The target was the bacterial small ribosomal subunit protein uS8.

Target sequence: MTDPIADMLTRMRNAIKAGHDRVEFPASKAKAGLCKVLKDEGYIRSFKIIAKSKNDIKIKVLFKEDAIVGLERVSKPGLRRYSGYSDIPRVISGLGTAIVSTSKGIISDREAKKLKVGGEILCNVW

Starting nanobody, numbered sequentially along its chain: EVQLVESGGGLVQPGGSLRLSCAASGFTFKTSSMIGWVRRAPGKGEELVARIRIRGGSTSYADSVKGRFTISADISKNTAYLQMNSLRVEDTAVYYCAKRPGLRPFSSKPKVYWGQGTLVTVSS

Co-folded model of the target and the binder:
């Protein structure tokens, strides 16, 4: 798997299109960080880490009805996208959210601006 | 016809308060809608001041207004509000209401609807 974050976003997109109220995918620290931002910004109802077995750990996301209408992968392994905190492109004129990997963790574009840290723009949500 | 109409702007002294309204017509606020207030001061770029997701009531504010401004929505009146307290001279701007409609997920990137703007002037 060459882009685990893109895989996560594809699984979420497919589940929402299918009308499912939840989705599971393999856990990682980065994916959990993404889910935290999605929850704090009101895009998902909740998420939790589920150990199916010692070597099979998943994240389960419970969707919030009609909360996510777009998901976009920005930085990719073949073409990374970085930005200073003041230059993070706005998502839908600021009505959406960019999720950024920074020295302070995976945080929203608004939090990155508040903390004055830049980083890798992982994805946009709206 | 789809319209957003802002009202409630005006001249106010520093420390004062104003309440802006954004009334929608031609469509209704849906639970999937996102409503925001964007301001533009003379000679400056646009700044997202506040936004609210109608479903769940999640809000987000620019650091410059946090603690002083409150965004809210009344779905039954098809209206969003921005309560502005402790106003400062630097809050002087034209304030625009903006709406991302509640569209079918993963269609074309949504068009943002804008009002005409309402002027807020904060001066002694």
């Amino acid at each position: 798997m060459t882009d685990p974050i893109a895989d996560m976003l594809t699984r979420m997109r497919n589940a929402i299109k299918a009308g499912h109220d939840r989705v599971e995918f393999p856990a990682s620290k980065a994916k959990a960080g993404l889910c935290k931002v999605l929850k704090d910004e009101g895009y998902i109802r909740s998420f939790k880490i589920i150990a199916k077995s010692k070597n099979d750990i998943k994240i389960k996301v419970l969707f919030k009805e009609d909360a996510i209408v777009g998901l976009e992968r920005v930085s990719k392994p073949g073409l990374r996208r970085y930005s200073g905190y003041s230059d993070i492109p706005r998502v839908i004129s600021g009505l959406g959210t960019a999720i950024v990997s920074t020295s302070k963790g995976i945080i929203s574009d608004r939090e990155a601006k508040k903390l004055k840290v830049g980083g890798e723009i992982l994805c946009n949500v709206w | 016809e789809v319209q957003l109409v802002e009202s409630g702007g005006g001249l106010v002294q520093p420390g004062g308060s104003l309440r802006l309204s954004c009334a929608a017509s031609g469509f209704t606020f849906k639970t999937s809608s996102m409503i925001g207030w964007v301001r533009r001061a003379p000679g400056k770029g646009e700044e997202l001041v506040a936004r609210i997701r109608i479903r769940g009531g999640s809000t987000s504010y620019a650091d410059s207004v946090k603690g002083r401004f409150t965004i809210s929505a009344d779905i039954s009146k098809n209206t969003a509000y921005l309560q502005m307290n402790s106003l400062r001279v630097e809050d002087t701007a034209v304030y625009y209401c903006a709406k991302r409609p509640g569209l079918r997920p993963f269609s074309s990137k949504p068009k943002v609807y804008w009002g005409q703007g309402t002027l807020v002037t904060v001066s002694s």

Every structure and every change in binding was computed rather than measured.

Predicted affinity after Arg51→Ser + Arg100→Tyr + Phe106→Gln + Pro110→Tyr was greatly reduced. The binder's Arg51, in CDR2, had formed a salt bridge with target Glu41 and hydrogen bonds to Thr97 and the Gly94–Gly96 backbone. In CDR3, Arg100 had rested against target Val69 and Ile92, Pro110 against Ile92 and Trp126, and Phe106 between a helix and the stretch around Val69. The variant could not be placed reliably, and no single replacement could be blamed.

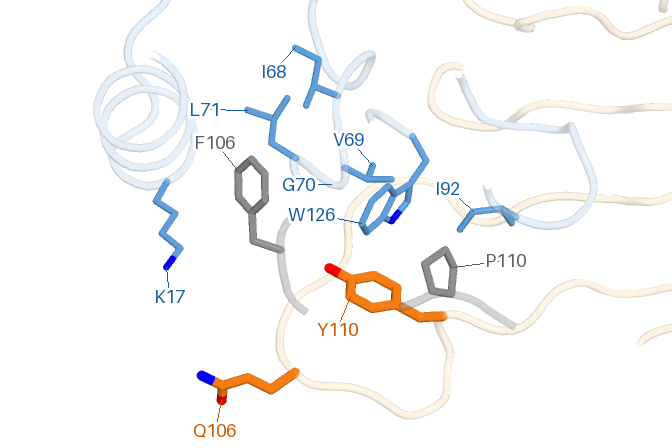
Phe106→Gln and Pro110→Tyr are laid onto the earlier pose near target Val69, Ile92 and Trp126, with old side chains gray, new ones orange and target residues blue. Here and below, any dashes link polar atoms that lie close in one sampled model; the description keeps to bonds found in a majority of the models.

Essentially no effect on affinity was expected from Arg100→Gly + Phe106→Ser. Gly100 only grazed target Leu95, and Ser106 gave up the ring's extensive packing and the backbone hydrogen bond with target Val69. New contacts, from binder Met34 to target Ile92 and binder Leu103 to target Asp66, may have compensated. The starting design remained the current lead.

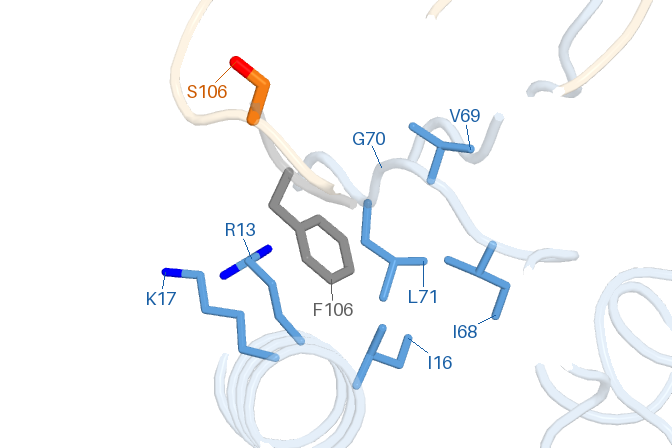
Phe106→Ser is shown with target Arg13, Ile16, Lys17 and Val69.

With Arg51→Tyr + Pro105→Phe, the nanobody was predicted to bind far worse. No dependable pose emerged. Tyrosine could not supply the charge that had paired with target Glu41, a plausible cause, although replacing the CDR3 proline beside target Ile16 may also have mattered.

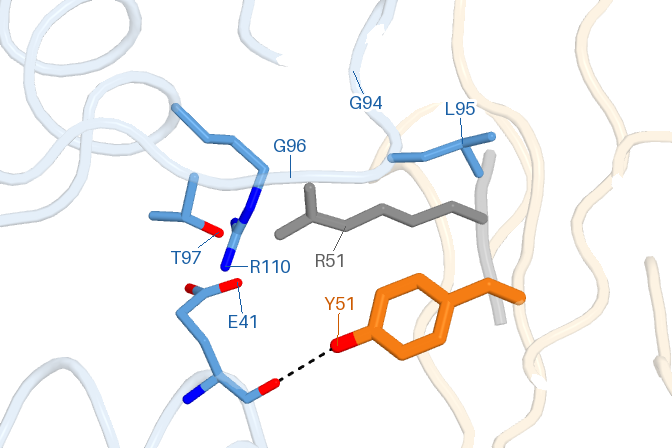
Arg51→Tyr is shown with target Glu41, Leu95 and Thr97.

Computed affinity after Arg51→Leu + Arg55→Glu fell sharply, and the binding geometry became uncertain. Leucine could reproduce none of the polar bonds of the Arg51 side chain, while the other CDR2 replacement reversed a charge that had paired with target Glu65. Either could have upset the match with these acidic sites.

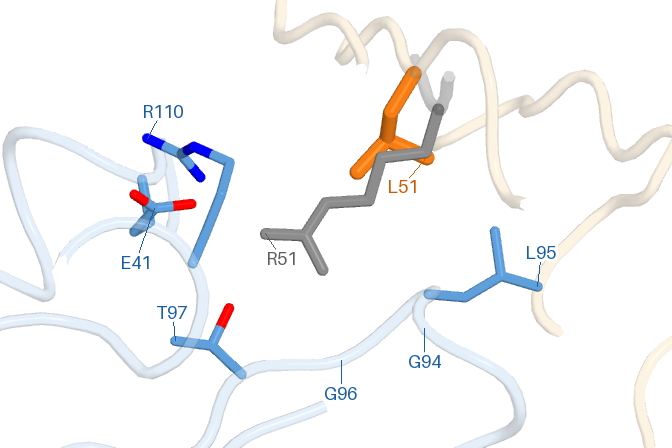
Arg51→Leu is shown with target Glu41 and Gly94 through Thr97.

The predicted effect of Ser58→His + Phe106→Tyr on affinity was negligible. In CDR2, His58 settled against target Glu41 and Gly42 and hydrogen-bonded to the latter's backbone. Tyr106 kept contact with target Ile16, Lys17 and Val69 but lost the remaining packing and the backbone bond. Gain and loss may have cancelled.

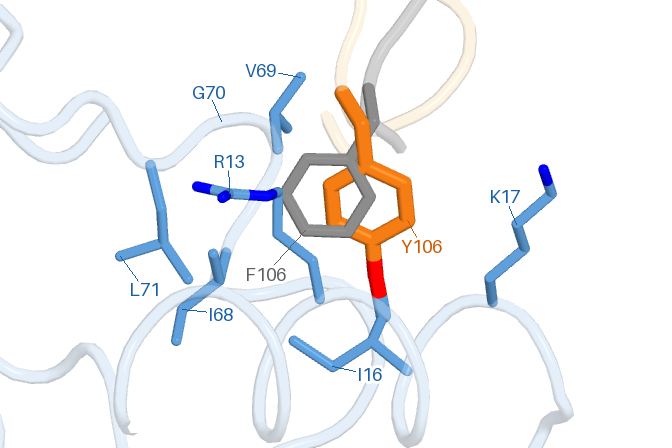
Phe106→Tyr is shown with target Ile16, Lys17 and Val69.

Given Ser32→Arg + Ile35→Phe + Ser58→Arg + Phe106→Leu, the nanobody was expected to bind much more weakly. In CDR1, Ser32 had lain against target Asp66, and Ile35 had just reached Leu95. Larger side chains at binder positions 32, 35 and 58 might have caused crowding, but there was no trustworthy pose to confirm it.

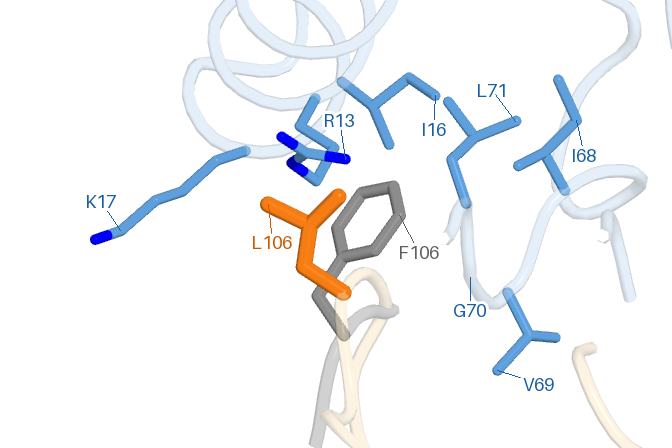
Phe106→Leu is shown with target Arg13, Ile16, Lys17 and Val69.

Modelled affinity after Lys99→Phe was about unchanged. Both side chains at this CDR3 position merely brushed target Leu95, so the added hydrophobic surface apparently found little to cover.

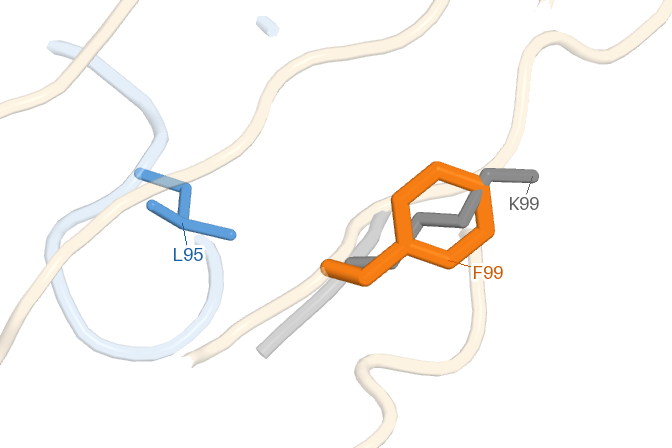
Lys99→Phe is shown with target Leu95.

The computed effect of Ser33→Gly + Arg53→Phe on affinity was strongly beneficial. In CDR2, Arg53 had hydrogen-bonded to target Tyr43 and the backbones of Gly42 and Ala67. Phe53 instead lay against those residues, suggesting that this patch suited a flat, nonpolar ring better than a flexible, charged chain. Gly33, in CDR1, made only faint contact with target Asp66.

Elsewhere, binder Asp63 gained a salt bridge to target Lys114, and binder Arg100 a hydrogen bond to the target's Asp66 backbone, while binder Arg51 changed some of its backbone partners. Neither replacement was tested alone, so the credit belonged to the pair. This variant became the current lead.

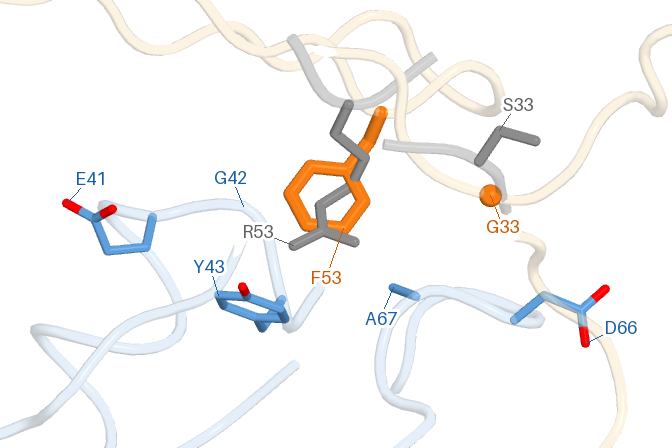
Arg53→Phe and Ser33→Gly are shown with target Gly42, Tyr43, Asp66 and Ala67.

With Met34→Val + Arg100→Val, the nanobody was predicted to bind worse than the new lead. Shortening residue 34 in CDR1 loosened its contact with target Leu95. Val100 packed against target Ile92 and Leu95 but lost arginine's hydrogen bonds to the Asp66 and Ala67 backbones and its contacts with Val69 and Trp126. The new packing apparently did not repay these losses.

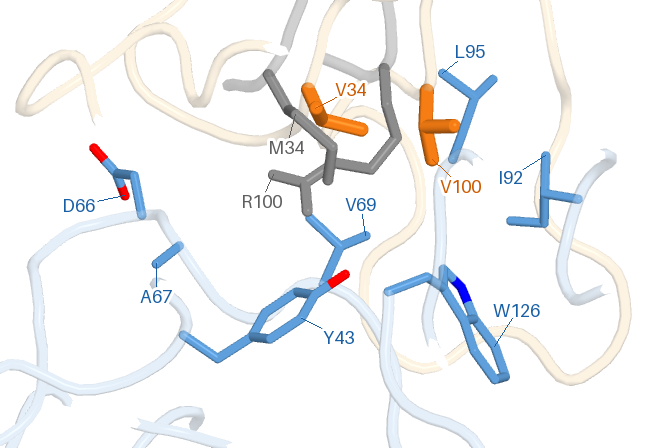
Arg100→Val and Met34→Val are shown with target Asp66, Ala67, Ile92 and Leu95.

Predicted affinity after Met34→Ile + Phe106→Leu stayed about level. Ile34 skimmed target Tyr43 and Leu95. Leu106 lost its backbone hydrogen bond but still met target Arg13, Ile16, Lys17 and Val69, so a smaller hydrophobic side chain seemed adequate.

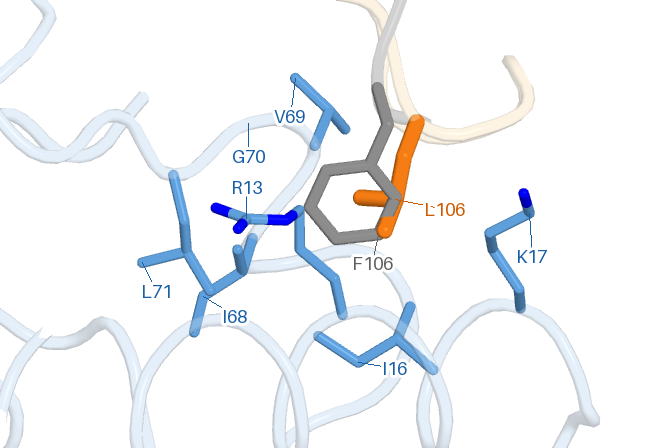
Phe106→Leu is shown with target Ile16, Lys17 and Ile68 through Leu71.

No appreciable effect on affinity was expected from Lys30→Arg + Gly56→Ser. Position 30, in CDR1, had no lasting target contact in either form. Ser56, in CDR2, gained packing and a hydrogen bond with target Lys64, perhaps worth little because water competes for such bonds.

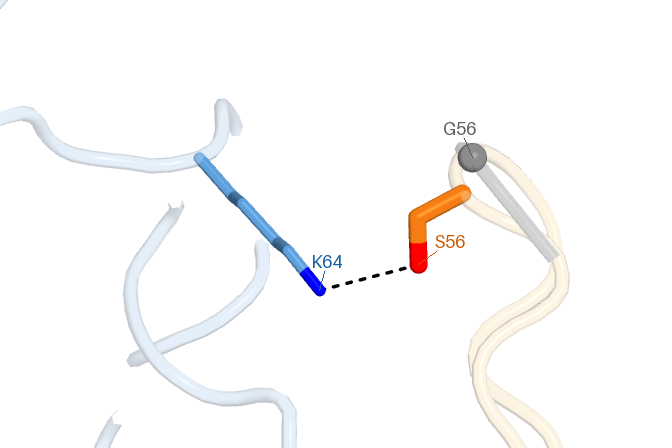
Gly56→Ser is shown with target Lys64.

Carrying Ser32→Glu + Pro105→Leu, the nanobody was predicted to bind about equally well. Glu32 lost serine's contact with target Asp66, which suggested that this contact was dispensable. Leu105 rested on target Val69 as proline had, preserving a nonpolar pairing.

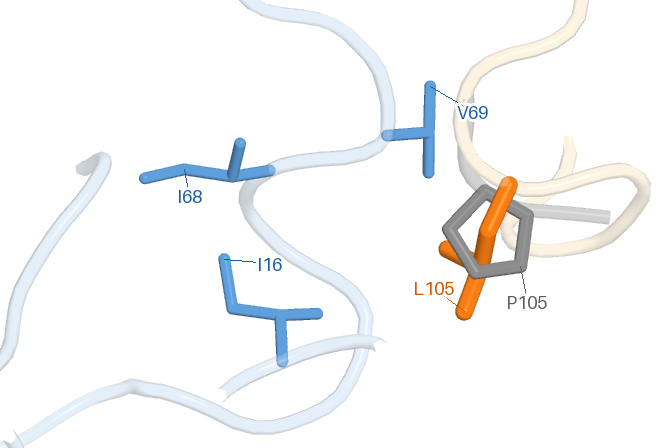
Pro105→Leu is shown with target Ile16, Ile68 and Val69.

Computed affinity after Pro101→Lys was reduced. Proline had scarcely reached target Val69, and lysine found no stable partner, so the contacts explained little. Because proline restricts the backbone, it may have helped hold CDR3 in shape.

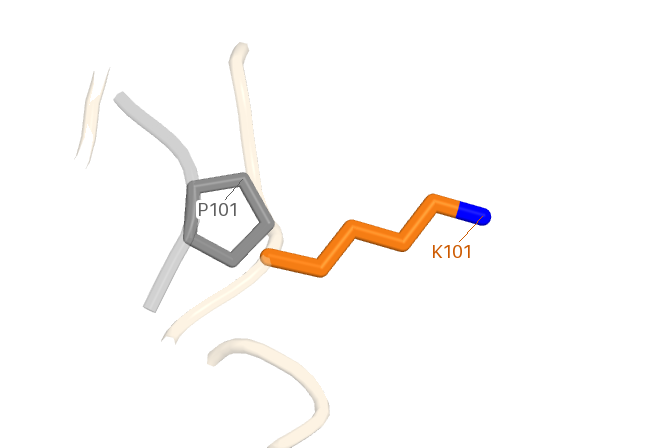
Pro101→Lys is shown with no target residue near enough to draw.

The modelled effect of Phe106→Leu alone on affinity was negligible. Leucine again kept contact with the target's helix and Val69. The backbone hydrogen bond to Val69 passed to the neighbouring binder residue, Ser107, suggesting that the loop could adjust to a smaller side chain.

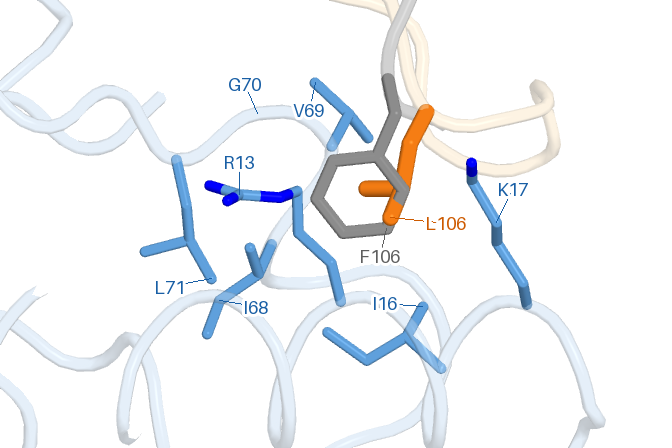
Phe106→Leu is shown with target Arg13, Ile16, Lys17 and Val69.

With Gly102→Tyr, the nanobody was expected to bind worse. This CDR3 glycine had lightly touched target Asp66 and Val69, whereas tyrosine made no persistent contact. Binder Lys109 gained a salt bridge to target Glu72, while binder Leu48 lost its packing on target Gly94. These mixed changes gave no clear explanation, though the loop may have needed glycine's backbone freedom.

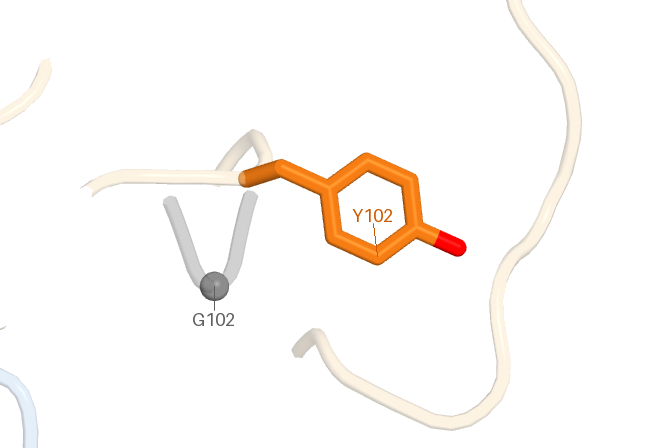
Gly102→Tyr is shown with the old binder laid onto the new pose and no target residue near enough to draw.

Predicted affinity after Arg100→Val + Leu103→Thr dropped. Val100 again forfeited the bonds to the target's Asp66 and Ala67 backbones, and nearby Thr103 offered only a glancing contact with target Val69. Both variants containing Val100 thus pointed to a role for arginine, without isolating it. Glycine had been tolerated there earlier, but in a design where Arg100 did not make those bonds.

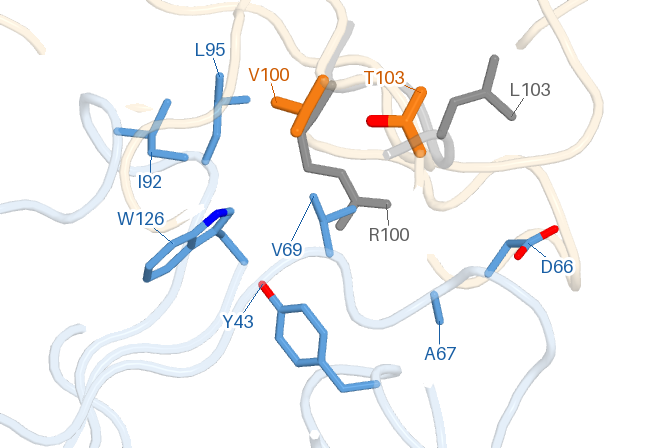
Arg100→Val and Leu103→Thr are shown with target Asp66, Ala67, Val69 and Leu95.

The computed effect of Ser32→Gly on affinity was beneficial. Contact with target Asp66 actually became lighter, so direct packing did not explain the gain. Since glutamate had lost that contact without apparent benefit, glycine may instead have let CDR1 adopt a more favorable shape. This variant became the current lead.

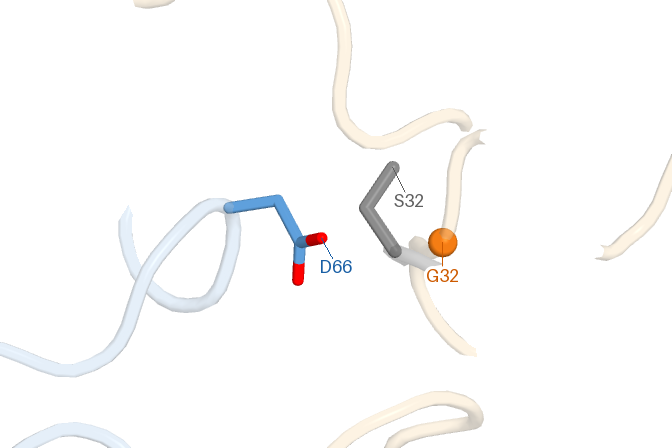
Ser32→Gly is shown with target Asp66.

With Met34→Ile + Gly56→Ser + Ser108→Gly + Val112→Ala added, the nanobody was predicted to bind better. Ile34 now packed against target Tyr43 as well as Leu95, and Ser56 against target Lys64. In CDR3, Gly108 just reached target Trp126, while Ala112 gave up most of valine's contact with target Ile92 and Leu95. Ile34 and Ser56 had each appeared in neutral variants, so the gain could have come from the CDR3 replacements, the combination or the altered CDR1 background. All four were kept.

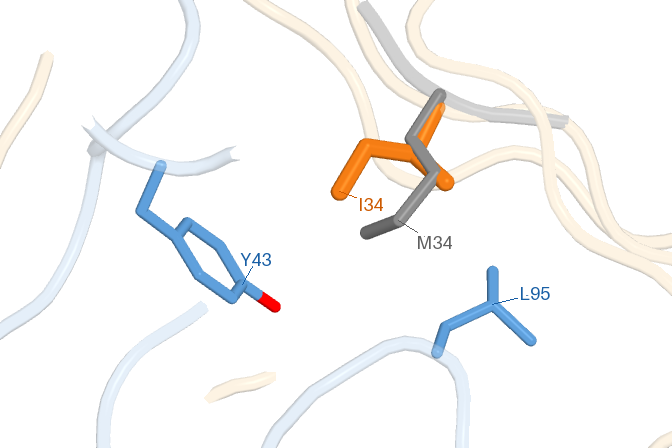
Met34→Ile is shown with target Tyr43 and Leu95.

That variant was the best overall and was predicted to bind far better than the start. It carried Ser32→Gly + Ser33→Gly + Met34→Ile + Arg53→Phe + Gly56→Ser + Ser108→Gly + Val112→Ala.

Final sequence: EVQLVESGGGLVQPGGSLRLSCAASGFTFKTGGIIGWVRRAPGKGEELVARIFIRSGSTSYADSVKGRFTISADISKNTAYLQMNSLRVEDTAVYYCAKRPGLRPFSGKPKAYWGQGTLVTVSS

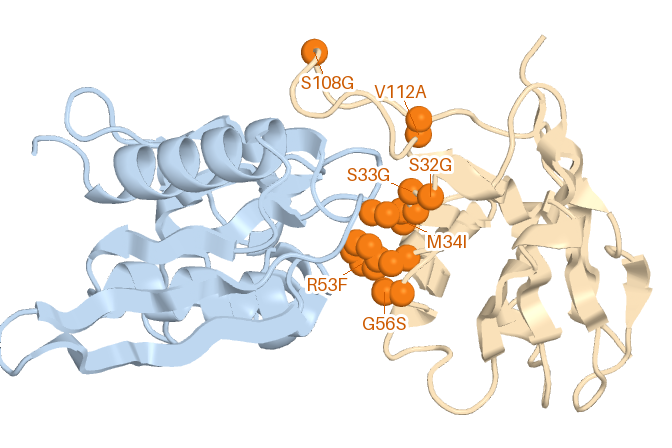
The final complex is shown with the target pale blue, the binder pale orange and side chains that differ from the start as orange spheres.

Against this target, the predictions favored arginine at binder position 51, pairing with target Glu41 and bonding to the Leu95 backbone, and at position 100, reaching the target's Asp66 and Ala67 backbones. They favored phenylalanine at 53 against the target's Tyr43 patch, together with glycine at 33, and also glycine at 32, the only gain traced to a single replacement. In the final model, binder Ile34 and Pro110 covered the target's hydrophobic Leu95, Ile92 and Trp126, while binder Arg55 and Asp63 met opposite charges at target Glu65, Asp66 and Lys114. Binder Phe106 packed extensively, yet leucine served about as well, as did serine or tyrosine in combinations, so a large contact did not make a residue essential.

The predictions argued against lysine in place of binder Pro101 and tyrosine in place of Gly102, although neither original residue had much target contact. With less certainty, because other replacements always accompanied them, they also argued against valine at 100 and against giving up Arg51.